Biochemist: The target is a thioredoxin family protein from a Thermoprotei archaeon, and the binder is a 69-residue minibinder.
Target sequence: MVKIIEIIGSEPPCPKCRATYKIVEEVVKDLGINVRVEKRSATSREVISKYGIVITPAIAIDGVLKIIGRVPTKKEVLDLLSSN
Starting binder, our first baseline: QNLSKEEMIKEIEKYFKEAEKKLKDDPDKLYQVKEHYETIVDLIKQEDDEEKRQKIFNSFVNFVKIVIQ

Co-folded model of the target and the binder:
Amino acid sequence: MVKIIEIIGSEPPCPKCRATYKIVEEVVKDLGINVRVEKRSATSREVISKYGIVITPAIAIDGVLKIIGRVPTKKEVLDLLSSN
Amino acid sequence: QNLSKEEMIKEIEKYFKEAEKKLKDDPDKLYQVKEHYETIVDLIKQEDDEEKRQKIFNSFVNFVKIVIQ
Repeated sequence: MVKIIEIIGSEPPCPKCRATYKIVEEVVKDLGINVRVEKRSATSREVISKYGIVITPAIAIDGVLKIIGRVPTKKEVLDLLSSN
Repeated sequence: QNLSKEEMIKEIEKYFKEAEKKLKDDPDKLYQVKEHYETIVDLIKQEDDEEKRQKIFNSFVNFVKIVIQ
């Protein structure tokens, strides 16, 4: 059961990062699941220390990068949150 | 490689300049490299732990190499 989804983006968010945030929020709402959704800056010390420098947007599920450098489809986000 | 903070910053600048040349037709990637360049110089200056500083430096170099291939 997924405990946390981290959305790693630019600051301020680029169009792709904004689209990614919206898709994740929609899927979480549609599923009605209790998952922690965190928006992270790609340039923060915390992200760089944990993940290194990644192409944004990126998504990590329970501390593991799953999508790097592209906007996910709604189906992809649903699959990541449903059984990982 | 045991680069000093100053040497790392100069090397980071070299990679950034190369990225500007090679990514002029890819504004999304160039923007991301520029965003990290501005941050990474500050992080290198602030990080006194040599091992952590080396990891930050290596991450930027590897990122640039990936995006300019």

Structural biologist: Every structure and every verdict on binding here is computed, resting on a score of the modelled interface; nothing has been measured.

Biochemist: How is the thermodynamic favourability of binding affected by p.Gln32Leu/Ile40Ala, both in the binder's helix 2?

Structural biologist: It is predicted to go down, by a large margin, so the baseline stays. In the baseline, Gln32 hydrogen-bonds to both the backbone and the side chain of the target's Thr56 and packs against it, while Ile40 packs on the target's Ile53. The variant has no reliable modelled pose, so its new contacts are unknown. A likely factor is that leucine cannot hydrogen-bond through its side chain, but the mutations came together and the blame can't be divided.

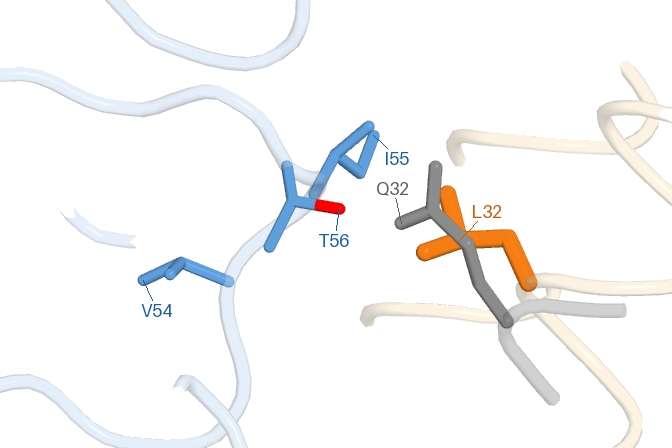
Close-up of p.Gln32Leu, with the old side chain in gray, the new one in orange and the target's Val54, Ile55 and Thr56 in blue. Here and below, any dashes link polar atoms that lie close in one sampled model; the text counts only contacts that most of the models share.

Biochemist: Is the p.Tyr31Leu/Glu35Lys variant, also in helix 2, predicted to strengthen or weaken binding to the target?

Structural biologist: Predicted to weaken it, plainly; the baseline stands. Tyr31 only grazes the target's Pro12, and Glu35 packs on the target's Thr43. The model can't place the variant with confidence, and these modest contacts don't explain the drop.

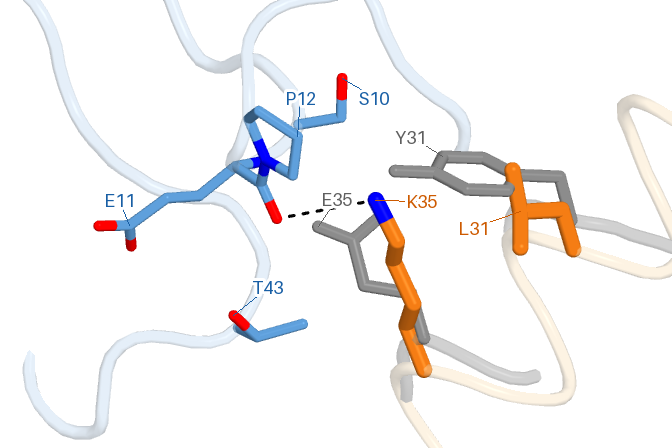
Close-up of p.Tyr31Leu/Glu35Lys beside the target's Ser10, Glu11, Pro12 and Thr43.

Biochemist: Could you give me your verdict on p.His36Gln/Ile56Leu, the first in helix 2 and the second in helix 3: a help, a hindrance, or neither?

Structural biologist: A help, by prediction, and a large one; both mutations join the baseline. His36 packs on the target's Ala42, Thr43 and Ile53. Gln36 keeps the packing on Thr43 and Ile53 and adds a hydrogen bond to the backbone of Ala42. Residue 56 lightly touches the target's Ile48 before and after. The new hydrogen bond probably contributes, though the pair was never separated.

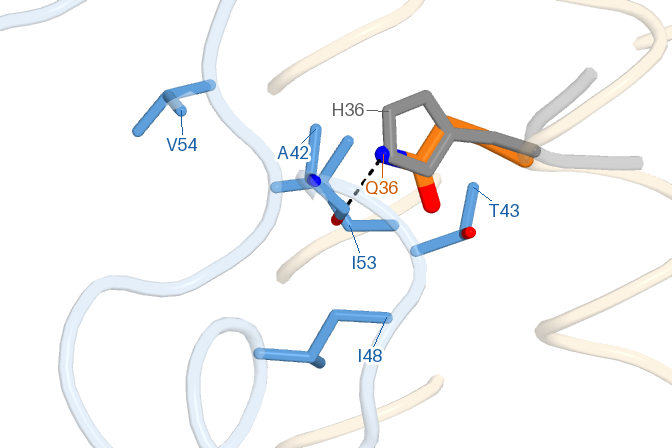
Close-up of p.His36Gln with the target's Ala42, Thr43, Ile48, Ile53 and Val54.

Biochemist: Back to position 32. How does p.Gln32Asn, on its own, affect the predicted favourability of binding?

Structural biologist: It goes down sharply in the prediction, and the baseline keeps Gln32. That glutamine still makes its hydrogen bonds to Thr56 of the target. Asparagine carries the same amide on a shorter side chain, so it may not reach as well; without a trustworthy pose, that remains an inference.

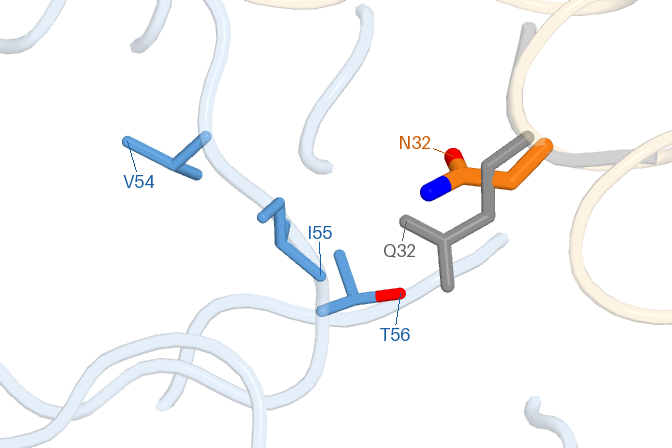
Close-up of p.Gln32Asn near the target's Val54, Ile55 and Thr56.

Biochemist: Is p.Val67Ile, in helix 3, predicted to strengthen or weaken binding?

Structural biologist: Predicted to strengthen it, plainly, so Ile67 enters the baseline. Both valine and isoleucine pack on the target's Ile55. Isoleucine is larger and greasier, which probably suits that hydrophobic neighbour. Elsewhere, the binder's Ile66 gains packing on Ile55, while its Leu43 loses packing on the target's Arg45.

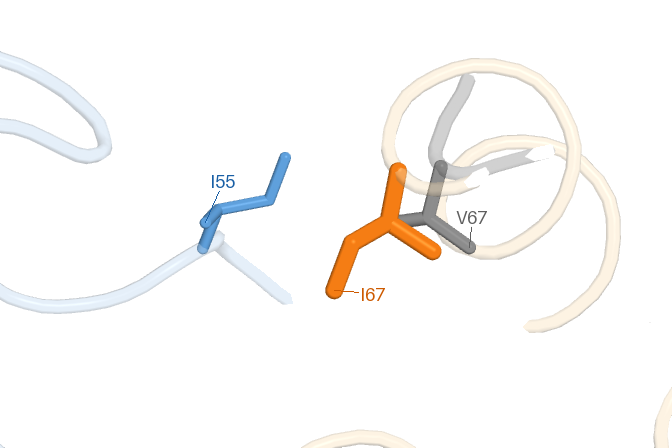
Close-up of p.Val67Ile against the target's Ile55.

Biochemist: What is your verdict on p.Glu35His in helix 2: a help, a hindrance, or neither?

Structural biologist: A hindrance, and a large one as modelled; Glu35 stays. Glu35 only brushes the target's Glu11 and Thr43. His35 looks better locally, packing on Thr43 and hydrogen-bonding to its backbone. But the whole pose shifts, and Gln32 loses its contacts with Thr56, packing on Thr43 instead. Losing those hydrogen bonds probably outweighs the local gain.

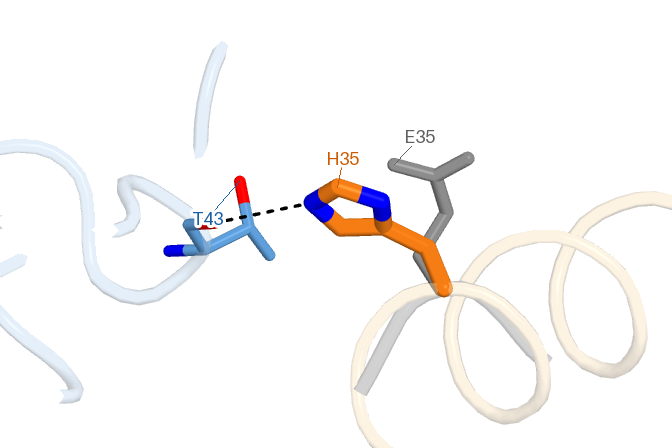
Close-up of p.Glu35His with the target's Thr43, the old binder laid onto the new pose.

Biochemist: How is binding favourability affected by p.Gln32Ile/Phe60Leu, which pairs helix 2 with helix 3?

Structural biologist: It is expected to fall a long way, and the baseline is unchanged. Gln32 holds Thr56 as before, and Phe60 packs on the target's Ile53. Isoleucine can't replace the side-chain hydrogen bonds, and leucine lacks phenylalanine's aromatic ring. Either loss could matter, but no dependable pose is available to tell them apart.

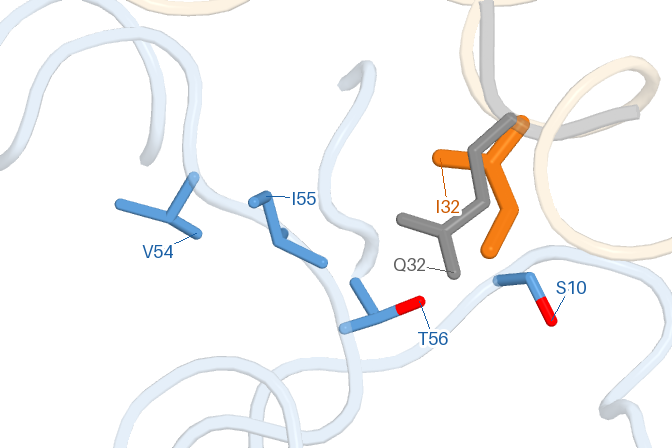
Close-up of p.Gln32Ile, laid onto the earlier design's pose, with the target's Ser10, Val54, Ile55 and Thr56.

Biochemist: Is p.Gln32Leu/Gln36Asp, both in helix 2, predicted to strengthen or weaken binding?

Structural biologist: Predicted to weaken it severely; both glutamines stay. Gln32 bonds to Thr56, and Gln36 bonds to the backbone of Ala42 while packing on Thr43 and Ile53. Leucine gives up side-chain hydrogen bonding, and aspartate puts a charge beside hydrophobic Ile53. Those are plausible causes, but the variant's own contacts can't be read reliably.

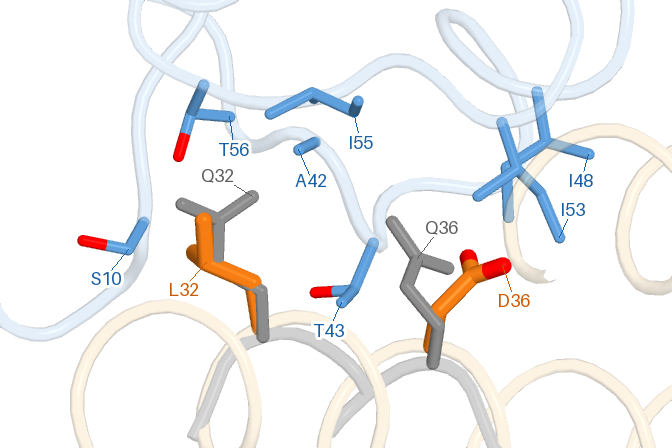
Close-up of p.Gln32Leu/Gln36Asp, laid onto the earlier design's pose, with the target's Ser10, Ala42, Thr43, Ile48, Ile53, Ile55 and Thr56.

Biochemist: And your verdict on p.Phe60Ile alone, in helix 3: help, hindrance, or neither?

Structural biologist: A hindrance, again large in the prediction, so Phe60 remains. It packs on the target's Ile53. Isoleucine is also hydrophobic, so greasiness alone doesn't seem to be enough; the flat aromatic ring probably matters. The model offers no confident placement to confirm it.

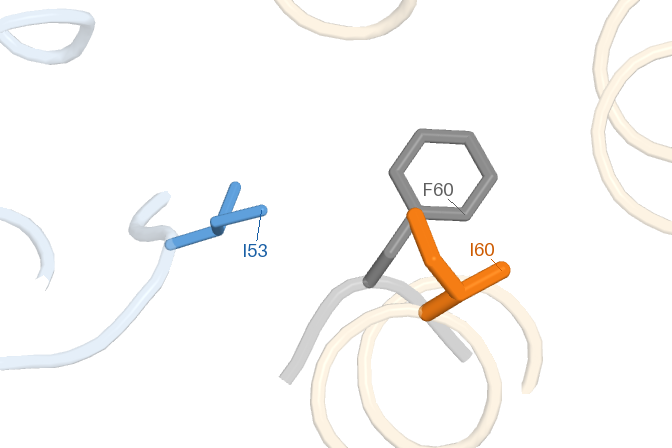
Close-up of p.Phe60Ile, laid onto the earlier design's pose, with the target's Ile53.

Biochemist: How does p.Glu35Tyr/Gln36Val, in helix 2, change the favourability of binding?

Structural biologist: It goes down by a wide margin in the prediction, and the baseline holds. Tyr35 actually gains a good deal: packing on the target's Ser10, Glu11 and Thr43, and hydrogen bonds to Ser41, Thr43 and the backbone of Glu11. Val36 still packs on Thr43 and Ile53 but loses the bond to Ala42's backbone. In helix 3, Ser59 loses a hydrogen bond to Ile53's backbone, Phe60 its packing on Ile53, and Phe63 its packing on Val54. The new contacts probably don't repay those losses.

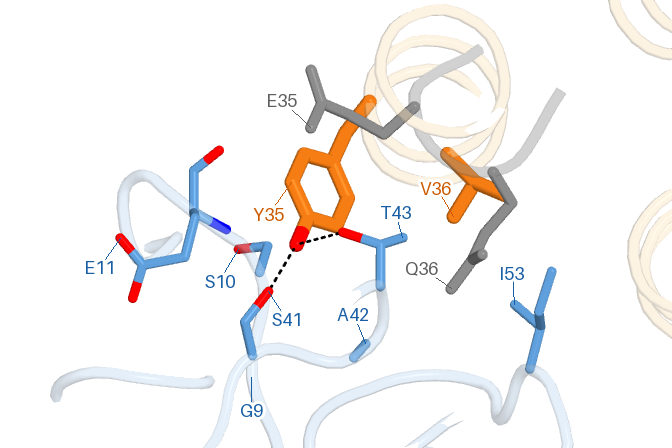
Close-up of p.Glu35Tyr/Gln36Val with the target's Gly9, Ser10, Glu11, Ser41, Ala42, Thr43 and Ile53.

Biochemist: Is p.Gln32His/Gln36Val predicted to strengthen or weaken binding?

Structural biologist: Predicted to weaken it, heavily; the baseline keeps both glutamines. They supply the hydrogen bonds to Thr56 and to Ala42's backbone. Valine has no polar group to keep the second, whereas histidine could in principle still bond. With no firm pose, the share owed to each is unknown.

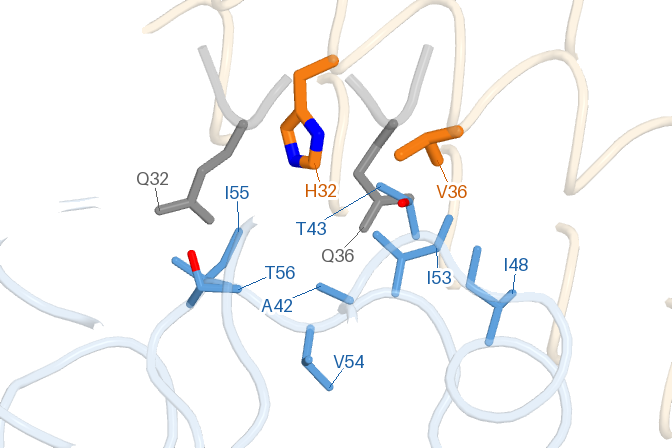
Close-up of p.Gln32His/Gln36Val with the target's Ala42, Thr43, Ile48, Ile53, Val54, Ile55 and Thr56.

Biochemist: Your verdict on p.Phe63Ser/Ile67Val, both in helix 3?

Structural biologist: A hindrance, by a plain margin in the prediction; neither is kept. Phe63 packs on the target's Ile53, Val54 and Ile55, and Ile67 packs on Ile55. Ser63 packs on Gly52 and Ile53 and hydrogen-bonds to Ile53's backbone, while Val67 merely grazes Ile53. The pose shifts, and Gln36 swaps Ala42's backbone for Val54's. Small, polar serine probably can't replace the hydrophobic cover of phenylalanine, though valine may share the blame.

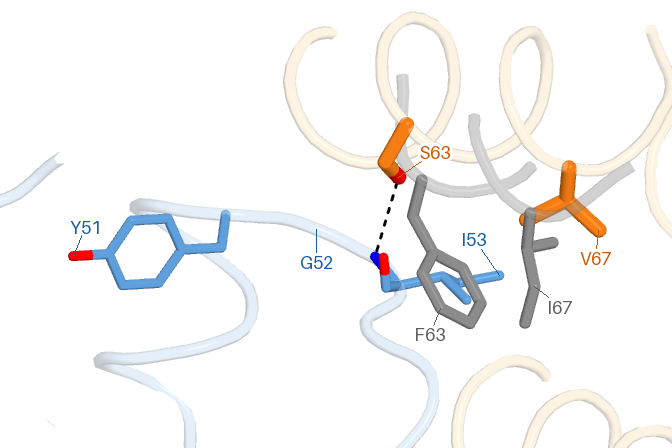
Close-up of p.Phe63Ser/Ile67Val with the target's Tyr51, Gly52 and Ile53, the old binder laid onto the new pose.

Biochemist: How is favourability affected by p.Phe63Arg alone?

Structural biologist: It is predicted to drop steeply, and Phe63 stays. Its neighbours on the target are Ile53, Val54 and Ile55, all hydrophobic. Arginine's charge probably sits poorly among them, though its modelled position isn't reliable.

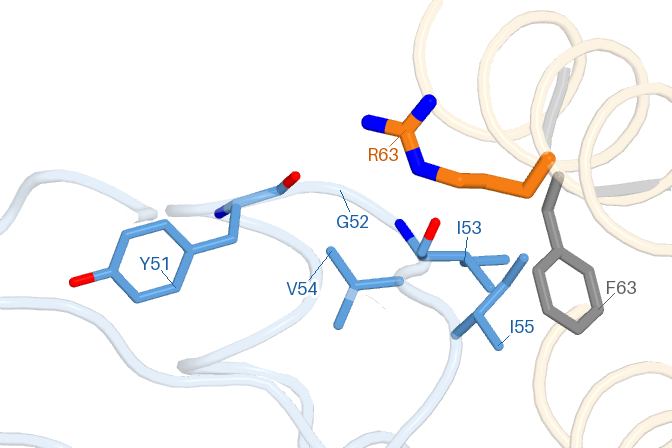
Close-up of p.Phe63Arg, laid onto the earlier design's pose, with the target's Tyr51, Gly52, Ile53, Val54 and Ile55.

Biochemist: Is p.Thr39Ala/Leu43Tyr, in helix 2, predicted to strengthen or weaken binding?

Structural biologist: Predicted to strengthen it, plainly, and both mutations join the baseline. Leu43 only skims the target's Arg45 and Ile48. Tyr43 packs on Ser44, Arg45 and Ile48 and hydrogen-bonds to the backbone of the target's Thr43 and Arg45. Ala39 still packs on Thr43, as Thr39 did. Asp28 also forms a salt bridge with the target's Lys16, while Ile66 loses Ile55. Tyrosine's mix of ring and hydroxyl is the likelier source of the gain, but the pair wasn't split.

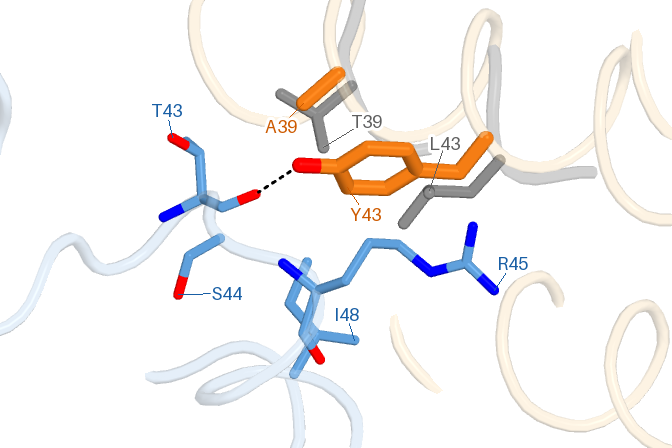
Close-up of p.Thr39Ala/Leu43Tyr with the target's Thr43, Ser44, Arg45 and Ile48.

Biochemist: What about p.Lys14Arg in helix 1: help, hindrance, or neither?

Structural biologist: Neither, really; predicted binding is about the same, and the baseline keeps Lys14. Neither side chain has a lasting contact with the target, and the positive charge is preserved.

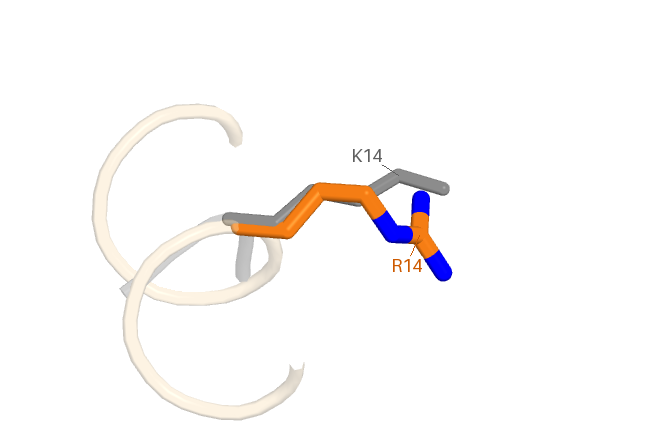
Close-up of p.Lys14Arg, with no target residue near enough to be drawn.

Biochemist: How does p.Lys34Tyr/Lys52Glu, in helices 2 and 3, affect favourability?

Structural biologist: It is essentially unaffected in the prediction, so neither mutation is carried forward. Residue 34 has no steady contact before or after. Lys52 has none either, and Glu52 only grazes the target's Arg45. Leu56 gains packing on Arg45, with no clear benefit overall.

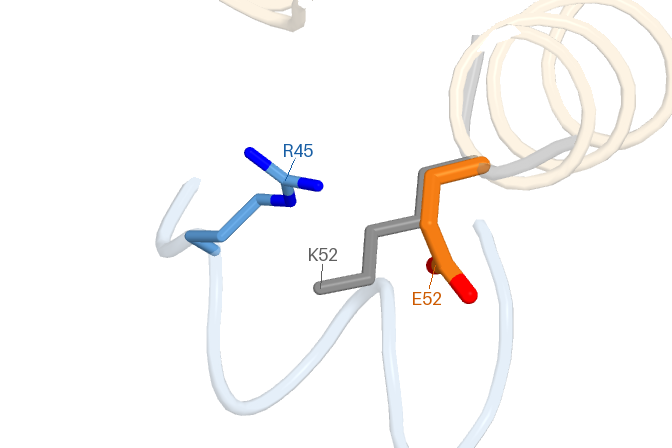
Close-up of p.Lys52Glu with the target's Arg45.

Biochemist: Is p.Glu35His/Ser59Ala predicted to strengthen or weaken binding?

Structural biologist: Neither; it comes out about level, and the baseline stays. Glu35 and His35 both touch the target only lightly, and residue 59 packs on Ile53 as serine or alanine. Leu56 again gains Arg45. The earlier, costly p.Glu35His step had a shifted pose and a different baseline, so the effect of histidine here seems to depend on context.

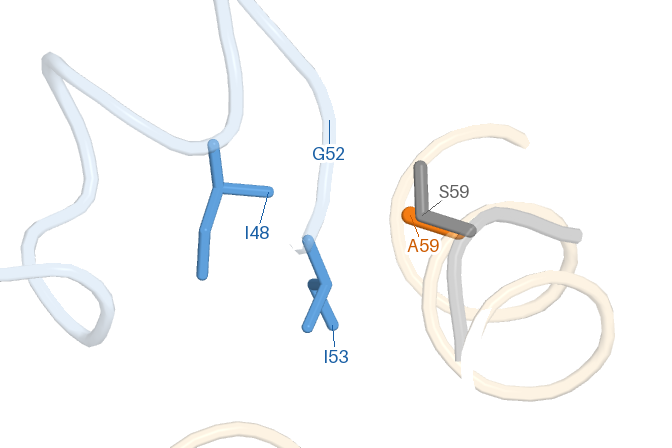
Close-up of p.Ser59Ala with the target's Ile48, Gly52 and Ile53.

Biochemist: Which design stands as the overall best?

Structural biologist: The baseline carrying p.His36Gln/Thr39Ala/Leu43Tyr/Ile56Leu/Val67Ile, predicted to bind far better than the start.
Final binder: QNLSKEEMIKEIEKYFKEAEKKLKDDPDKLYQVKEQYEAIVDYIKQEDDEEKRQKLFNSFVNFVKIIIQ

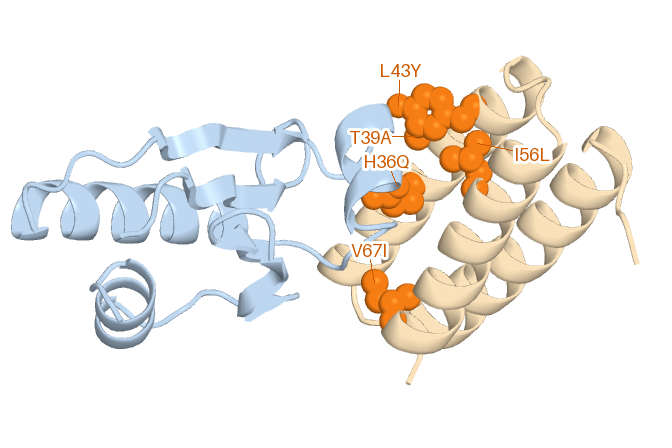
The whole final complex, with the target in pale blue, the binder in pale orange and the side chains that differ from the start as orange spheres.

Biochemist: So what does this target want from a binder?

Structural biologist: The predictions favor a polar helix 2 facing a greasy helix 3. Position 32 wants glutamine for Thr56: asparagine fails alone, and leucine, isoleucine and histidine fail in pairs. Position 36 also favors glutamine, for Ala42's backbone, though every test there had a partner.

On helix 3, keep phenylalanine at 60 and 63, against Ile53 to Ile55. Isoleucine at 60 and arginine at 63 each cost a lot alone. Isoleucine beats valine at 67. Tyrosine at 43 looks useful beside Arg45, with alanine at 39 as its untested partner.

Acidic Asp28 and Glu47 pair with basic Lys16 and Arg45 in the final model; neither was varied, so keeping them is sensible rather than proven. Be wary of position 35, where added contacts came with weaker predicted binding or no gain. Above all, avoid trading the Thr56 hydrogen bonds or the aromatic packing for new contacts elsewhere, and expect little from positions such as 14 that don't reach the target.